# Substitutions in a minibinder against MraZ

The target was the bacterial transcriptional regulator MraZ.

Target sequence: MIGEGRTRQPVYHFRGRSDHILDGKGRLSIATRFRDVLRKQYDERLMVMPWKTCLKAYPLPTWEELEVSLMAQGKKHPQQLKMMRYMIGGVVECALDRQGRILLPPNLREECGLQKDVVVNGMISYFEIWDKETWEQVSRPTSEQFAEFEQSLLELGLF

Starting binder sequence: SRKENLRFILEIFKILGFMPSEQADTLIRQVETASDEELEAIVKVPQFTQPEFADEIREAYDS

Computed backbone of the complex, before any changes:
Amino acid sequence: MIGEGRTRQPVYHFRGRSDHILDGKGRLSIATRFRDVLRKQYDERLMVMPWKTCLKAYPLPTWEELEVSLMAQGKKHPQQLKMMRYMIGGVVECALDRQGRILLPPNLREECGLQKDVVVNGMISYFEIWDKETWEQVSRPTSEQFAEFEQSLLELGLF
Amino acid sequence: SRKENLRFILEIFKILGFMPSEQADTLIRQVETASDEELEAIVKVPQFTQPEFADEIREAYDS
């Protein structure tokens, strides 16, 4: 995505974390600031990839560029074809409806254990969708993990 | 090989945006030029032991 003489650098980014509710059909309302990023910089179609215990959602144009690079890596590493097939084949297009919601198919919800309460977490170039209980149990850092992270930042000079 | 597997997973992480491109490129360069002894040291640094990456990196390294 970083352009080499192309002005392809993103200006708008997915930032922030918010709580949401999946309705009975599996529809998820996308946060207003994330919809703004999609409208201003991309389009309103997402490619949703299950990864371990969360969904990773990419704007369609972003995903199309990643596909080219992923296929190139698959050709370089043919012994990894099983992983590539699994990863690429699991991605589903989810377009925003007129009310700013996406429909998550049952298999995606089941694969990542999504229940009614979900957390949407911005990751700059994409965002994640987590089951809220799973997020609280495995993704919230402990005080010890925070201390280690803070020390690492100081050693790298980042803060 | 362990080197090849590790390079693959780092390239995938870079492509998918799981880590900053500069960090991924630095790690990829270190892996590309590492001896077997250096690889053992590299996979123990904090960047490789982060919870988000550790399982995949360990799997790639051990396979």

Nothing was measured in a laboratory; every structure and outcome was a computed prediction.

## Round 1: Glu56Asp

The bottom line on Glu56Asp was essentially unchanged predicted binding. In binder helix 4, the shorter aspartate kept the salt bridge to target Lys52 and hydrogen-bonded to target Trp51 instead of packing against it, while binder Asp55 lost its own bridge. Either acid seemed adequate, and the starting design remained the current lead.

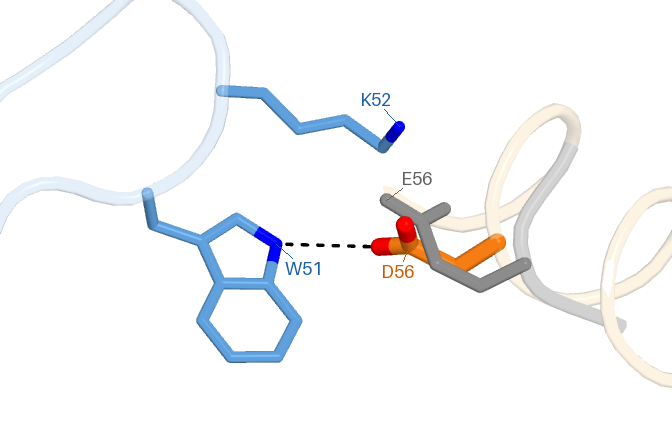
Glu56Asp, with the old side chain in gray, the new one in orange, and target Trp51 and Lys52 in blue. Throughout, dashed lines are the polar contacts of just the one model drawn; only those that persist from model to model count as bonds in the text.

## Round 2: Leu16Ile

The outcome of Leu16Ile was a large loss of predicted binding. From helix 1, leucine had nestled among target Met49, Trp51, Trp63 and Leu70, its backbone hydrogen-bonded to target Tyr58. The variant could not be placed reliably. Isoleucine is similarly hydrophobic but branches nearer the backbone, so this pocket probably selected for shape.

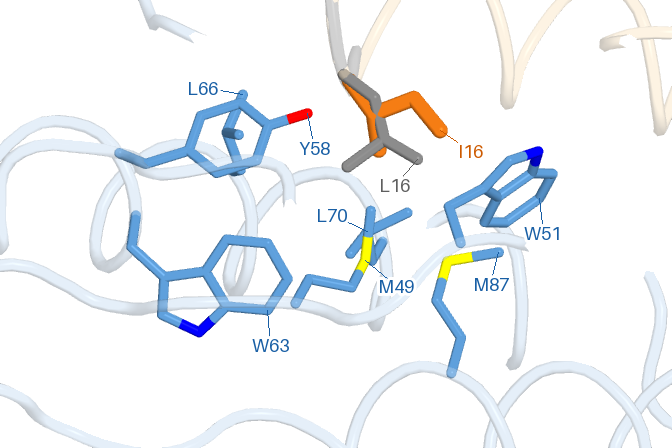
Leu16Ile among target Met49, Trp51, Tyr58, Trp63 and Leu70.

## Round 3: Glu37Ser + Gln50Glu + Ala60Ile

With Glu37Ser + Gln50Glu + Ala60Ile, the binder ranked above the current lead in predicted binding. Positions 37 and 50 made no consistent contact before or after, whereas Ile60 reached target Met83, which alanine had not. Binder Phe8 also met that methionine, and binder Glu59 formed a salt bridge with target Lys82. Added hydrophobic packing plausibly helped, although no substitution was tested alone. All three were carried forward.

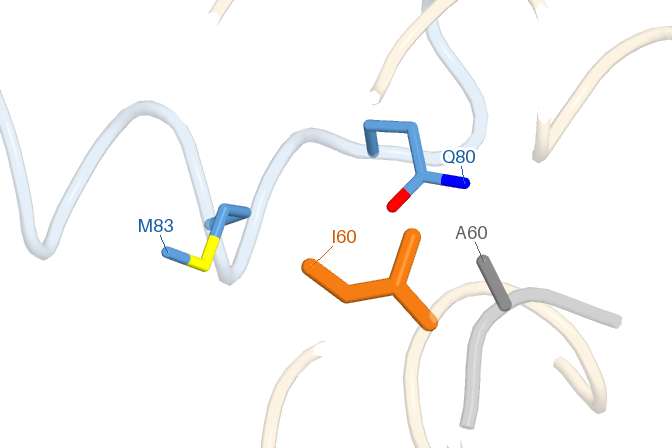
Ala60Ile beside target Gln80 and Met83.

## Round 4: Glu11Met

Predicted affinity after Glu11Met fell far below that of the current lead. Glutamate had rested against target Gln73, and the variant had no dependable binding mode. This spot on helix 1 may prefer a polar side chain, but that modest contact hardly explained so large a loss.

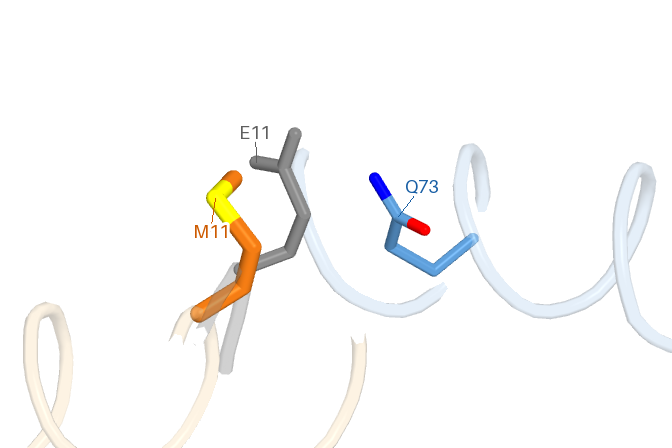
Glu11Met beside target Gln73.

## Round 5: Glu4Asn + Phe53Trp + Ile60Thr

Glu4Asn + Phe53Trp + Ile60Thr came down to poorer predicted binding. Position 4 stayed marginal, grazing target His77. Position 53 lost its packing with target Trp51, and position 60 with target Met83, while binder Pro51 and Glu59 also lost contacts. New packing by binder Ile12 and Phe13 apparently did not compensate, though the individual effects could not be separated.

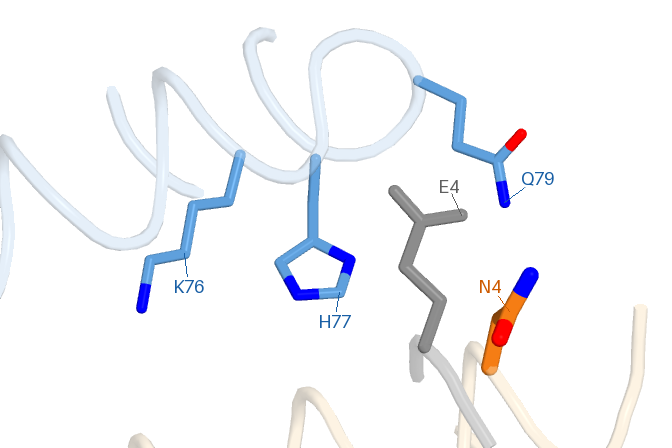
Glu4Asn near target Lys76, His77 and Gln79.

## Round 6: Glu38Gln

The outcome of Glu38Gln was no real change in predicted binding. Neither the acid nor its neutral amide engaged the target consistently from this helix 3 position, and the substitution was not kept.

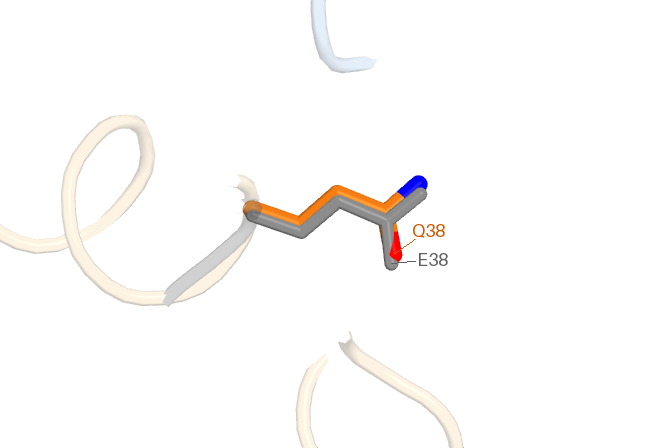
Glu38Gln, with the old binder overlaid on the new pose and no target residue near enough to draw.

## Round 7: Glu52Gly

With Glu52Gly, the design was predicted to bind better than the current lead. The loop glutamate had formed a salt bridge with target Lys56 and packed against target Trp130, but it also lay near the negatively charged target Glu128. Glycine only brushed target Lys52 and Thr53.

Binder Leu16 gained packing with target Trp51, and binder Phe53 with target Lys52, while binder Asp55 and Glu59 lost salt bridges. Relief of repulsion, or a more pliable loop, may have outweighed those losses. Gly52 was carried forward.

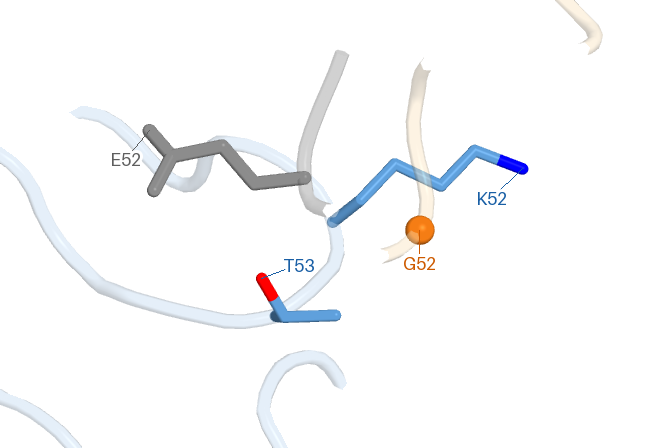
Glu52Gly near target Lys52 and Thr53, with the old binder overlaid on the new pose.

## Round 8: Ile12Arg

Modelled affinity after Ile12Arg was greatly diminished. Isoleucine had packed from helix 1 against target Gln73 and Met87, and no reliable complex emerged with arginine. A long, charged side chain was probably hard to accommodate in this partly hydrophobic space.

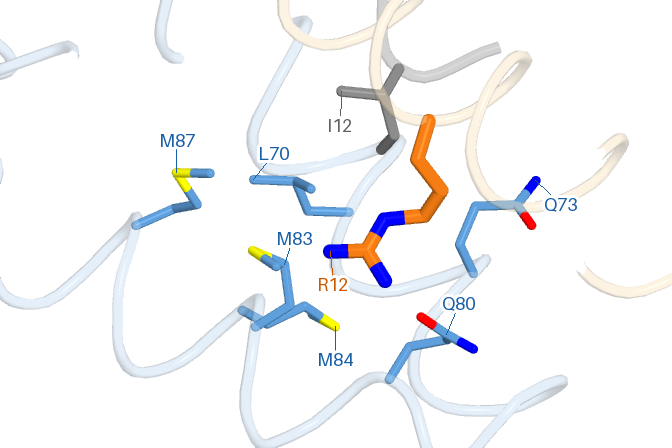
Ile12Arg among target Leu70, Gln73, Met83, Met84 and Met87.

## Round 9: Phe8Thr

The bottom line on Phe8Thr was much poorer predicted binding. The ring had spanned target His77, Gln80, Met83 and Met84, and without it the binder's placement became uncertain. Small, polar threonine presumably could not cover that surface from helix 1.

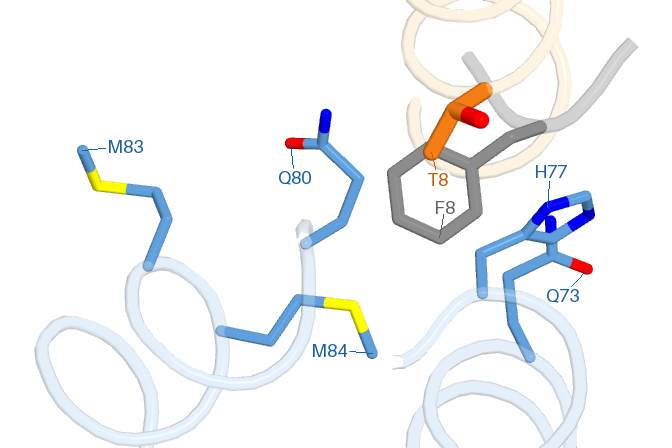
Phe8Thr among target Gln73, His77, Gln80, Met83 and Met84.

## Round 10: Glu11Val + Ile12Val + Pro51Asn

Glu11Val + Ile12Val + Pro51Asn resulted in a large loss of predicted binding. Positions 11 and 12 had shared target Gln73, and the loop proline had touched target Val138. The variant lacked a trustworthy pose. Adjacent valines may have reduced packing and weakened the helix, but the loop change could also have contributed.

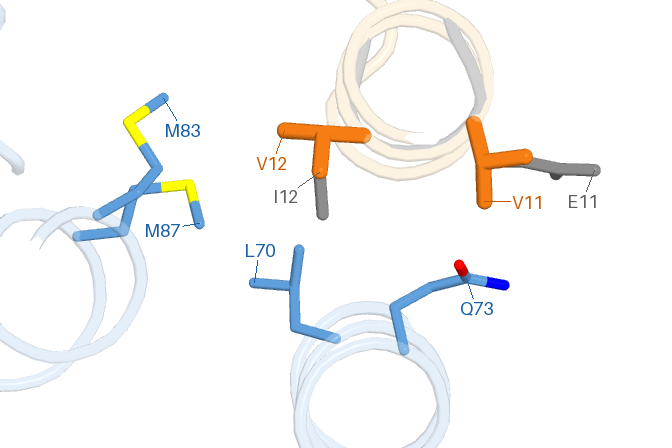
Ile12Val and Glu11Val near target Leu70, Gln73, Met83 and Met87, with the variant overlaid on the earlier pose.

## Round 11: Arg7Leu + Phe53Gln + Glu59Arg

With Arg7Leu + Phe53Gln + Glu59Arg, the binder ranked below the current lead in predicted affinity. Positions 7 and 59 had no lasting contact in either form. Phe53 had lain against target Trp51, Lys52 and Met83, and glutamine kept none of this, although binder Phe18 gained target Met49. Losing the ring was the likeliest cause, but it was not isolated.

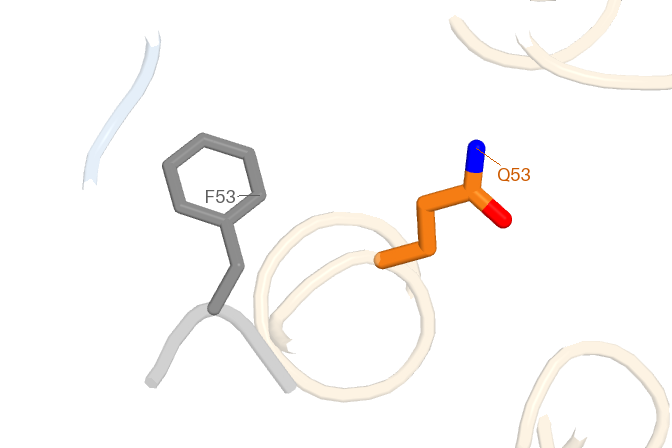
Phe53Gln, with the old binder overlaid on the new pose and no target residue near enough to draw.

## Round 12: Asn5Glu + Glu11Leu + Glu50Lys

Computed affinity after Asn5Glu + Glu11Leu + Glu50Lys dropped sharply. Asn5 had hydrogen-bonded to target Gln80 and Glu11 had leaned on target Gln73, while Glu50 had no regular partner. The variant could not be positioned with confidence. A hydrophobic residue at position 11 echoed round 4, but all three substitutions altered charge, and any could have mattered.

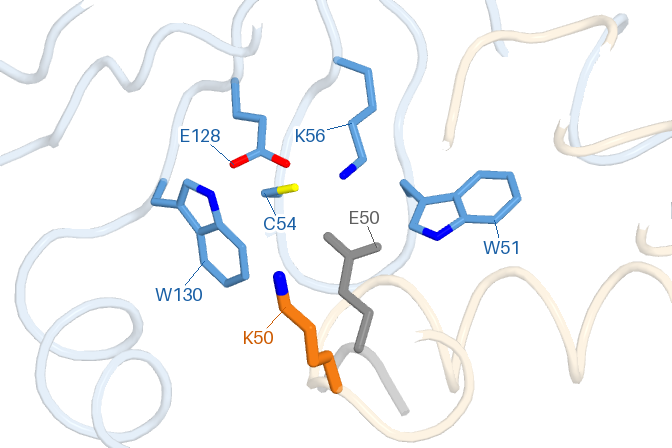
Glu50Lys near target Trp51, Lys56, Glu128 and Trp130, with the variant overlaid on the earlier pose.

## Round 13: Glu11His + Ile12Phe + Leu16Ser

Glu11His + Ile12Phe + Leu16Ser amounted to far poorer predicted binding, with no well-defined complex. Serine probably left the pocket at target Met49, Trp51 and Leu70 underfilled, while the two new rings may have crowded target Gln73 and Met87. Their separate contributions remained unknown.

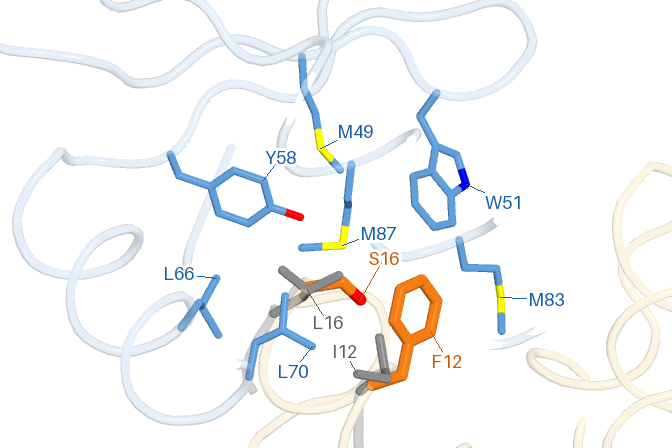
Leu16Ser and Ile12Phe among target Met49, Trp51, Leu70 and Met87.

## Round 14: Pro46Tyr + Glu50Pro + Gly52Lys

The outcome of Pro46Tyr + Glu50Pro + Gly52Lys was a loss of predicted binding. Position 46 in helix 3 gave up target Phe149, position 50 stayed unengaged, and the new lysine merely skimmed target Val138 and Gln145. Binder Val45 and Phe48 gained packing, but binder Phe53 left target Trp51 and Lys52, and binder Glu56 lost its salt bridge. Together, the substitutions may have pulled the loop out of place.

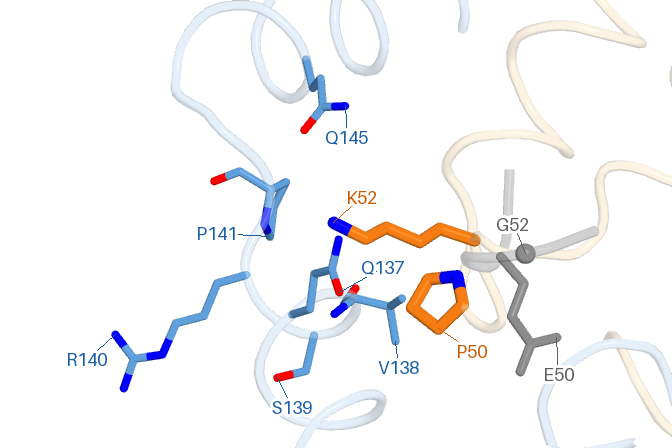
Gly52Lys and Glu50Pro near target Val138, Pro141 and Gln145, with the old binder overlaid on the new pose.

## Round 15: Glu38Gln

With Glu38Gln, the binder ranked far above the current lead in predicted binding, and the substitution was carried forward. Glutamate had grazed target Glu155, whereas glutamine grazed target Leu156. Binder Phe48 gained packing with target Pro141 and Phe146, and binder Glu4 hydrogen-bonded to target Gln79.

The same substitution had been neutral in round 6, before Gly52 was present. The altered loop may have brought position 38 close enough to the target acid for charge removal to matter, although such faint contact did not fully explain the gain.

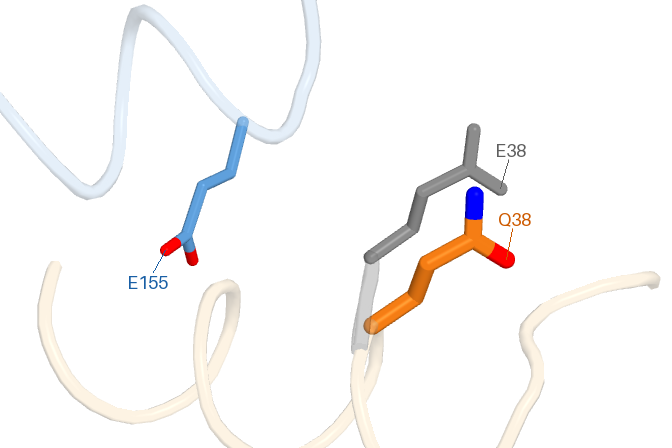
Glu38Gln beside target Glu155.

## Round 16: Ile12Glu

Expected affinity after Ile12Glu was far below that of the current lead. Isoleucine's packing against target Gln73 and Met87 gave way to an unresolved binding mode. Both charges had now fared badly here, suggesting a need for nonpolar surface.

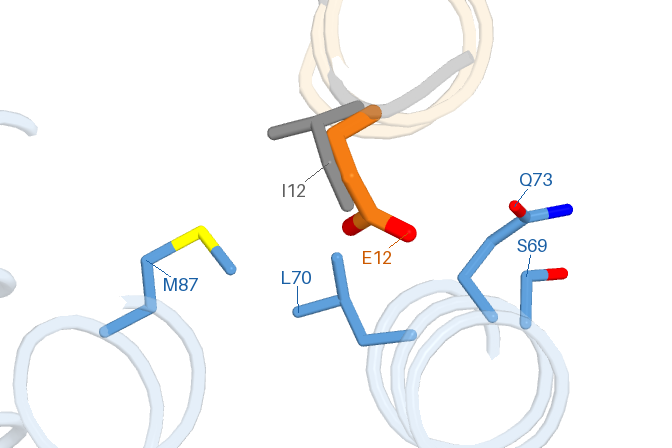
Ile12Glu near target Ser69, Leu70, Gln73 and Met87, with the variant overlaid on the earlier pose.

## Round 17: Ile12Thr

The bottom line on Ile12Thr was much weaker predicted binding. Threonine still touched target Met87 and now hydrogen-bonded to target Gln73, as did the backbone of binder Phe8. Binder Glu11 traded that glutamine for a salt bridge to target Lys76. However, binder Leu16 lost target Trp51, and binder Phe48 lost target Pro141. The new polar contacts apparently could not replace hydrophobic packing.

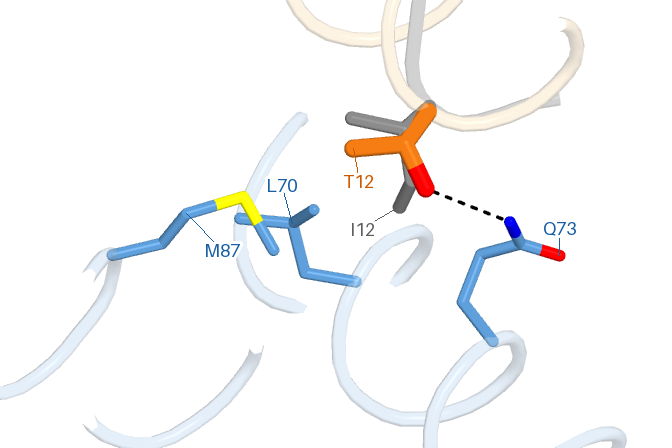
Ile12Thr beside target Leu70, Gln73 and Met87.

## The final design

The best design came from round 15. It carried Glu37Ser + Glu38Gln + Gln50Glu + Glu52Gly + Ala60Ile, had a confidently modelled interface, and was predicted to bind far better than the start.

Final binder sequence: SRKENLRFILEIFKILGFMPSEQADTLIRQVETASDSQLEAIVKVPQFTEPGFADEIREIYDS

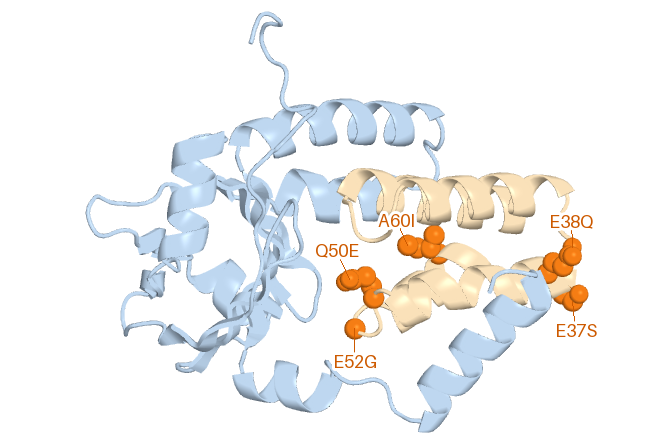
The final complex, with the target in pale blue, the binder in pale orange, and side chains that differ from the start as orange spheres.

## What MraZ wants from a binder

The predictions favored a closely fitted hydrophobic face on binder helix 1: an aromatic ring at position 8 against target Met83 and Met84, isoleucine at 12 against target Met87, and leucine at 16 among target Met49, Trp51 and Leu70. Glutamate was preferred at 11. Binder Ile15 and Phe18 extended this face but were never varied.

Elsewhere, the favored designs had phenylalanine at 53 and isoleucine at 60, both tested only in combinations, and an acid at 56 facing target Lys52. Glycine at 52, followed by neutral glutamine at 38, improved predicted binding, with binder Phe48 ending up against target Pro141, Phe146 and Phe149.

The predictions disfavored charged or polar residues at 12, a small polar residue at 8, methionine at 11 and even isoleucine at 16. They also suggested avoiding acids at 52 and 38, near target Glu128 and Glu155. That caution depended on the site, since binder Glu50 finished close to target Glu128 while forming a salt bridge with target Lys56.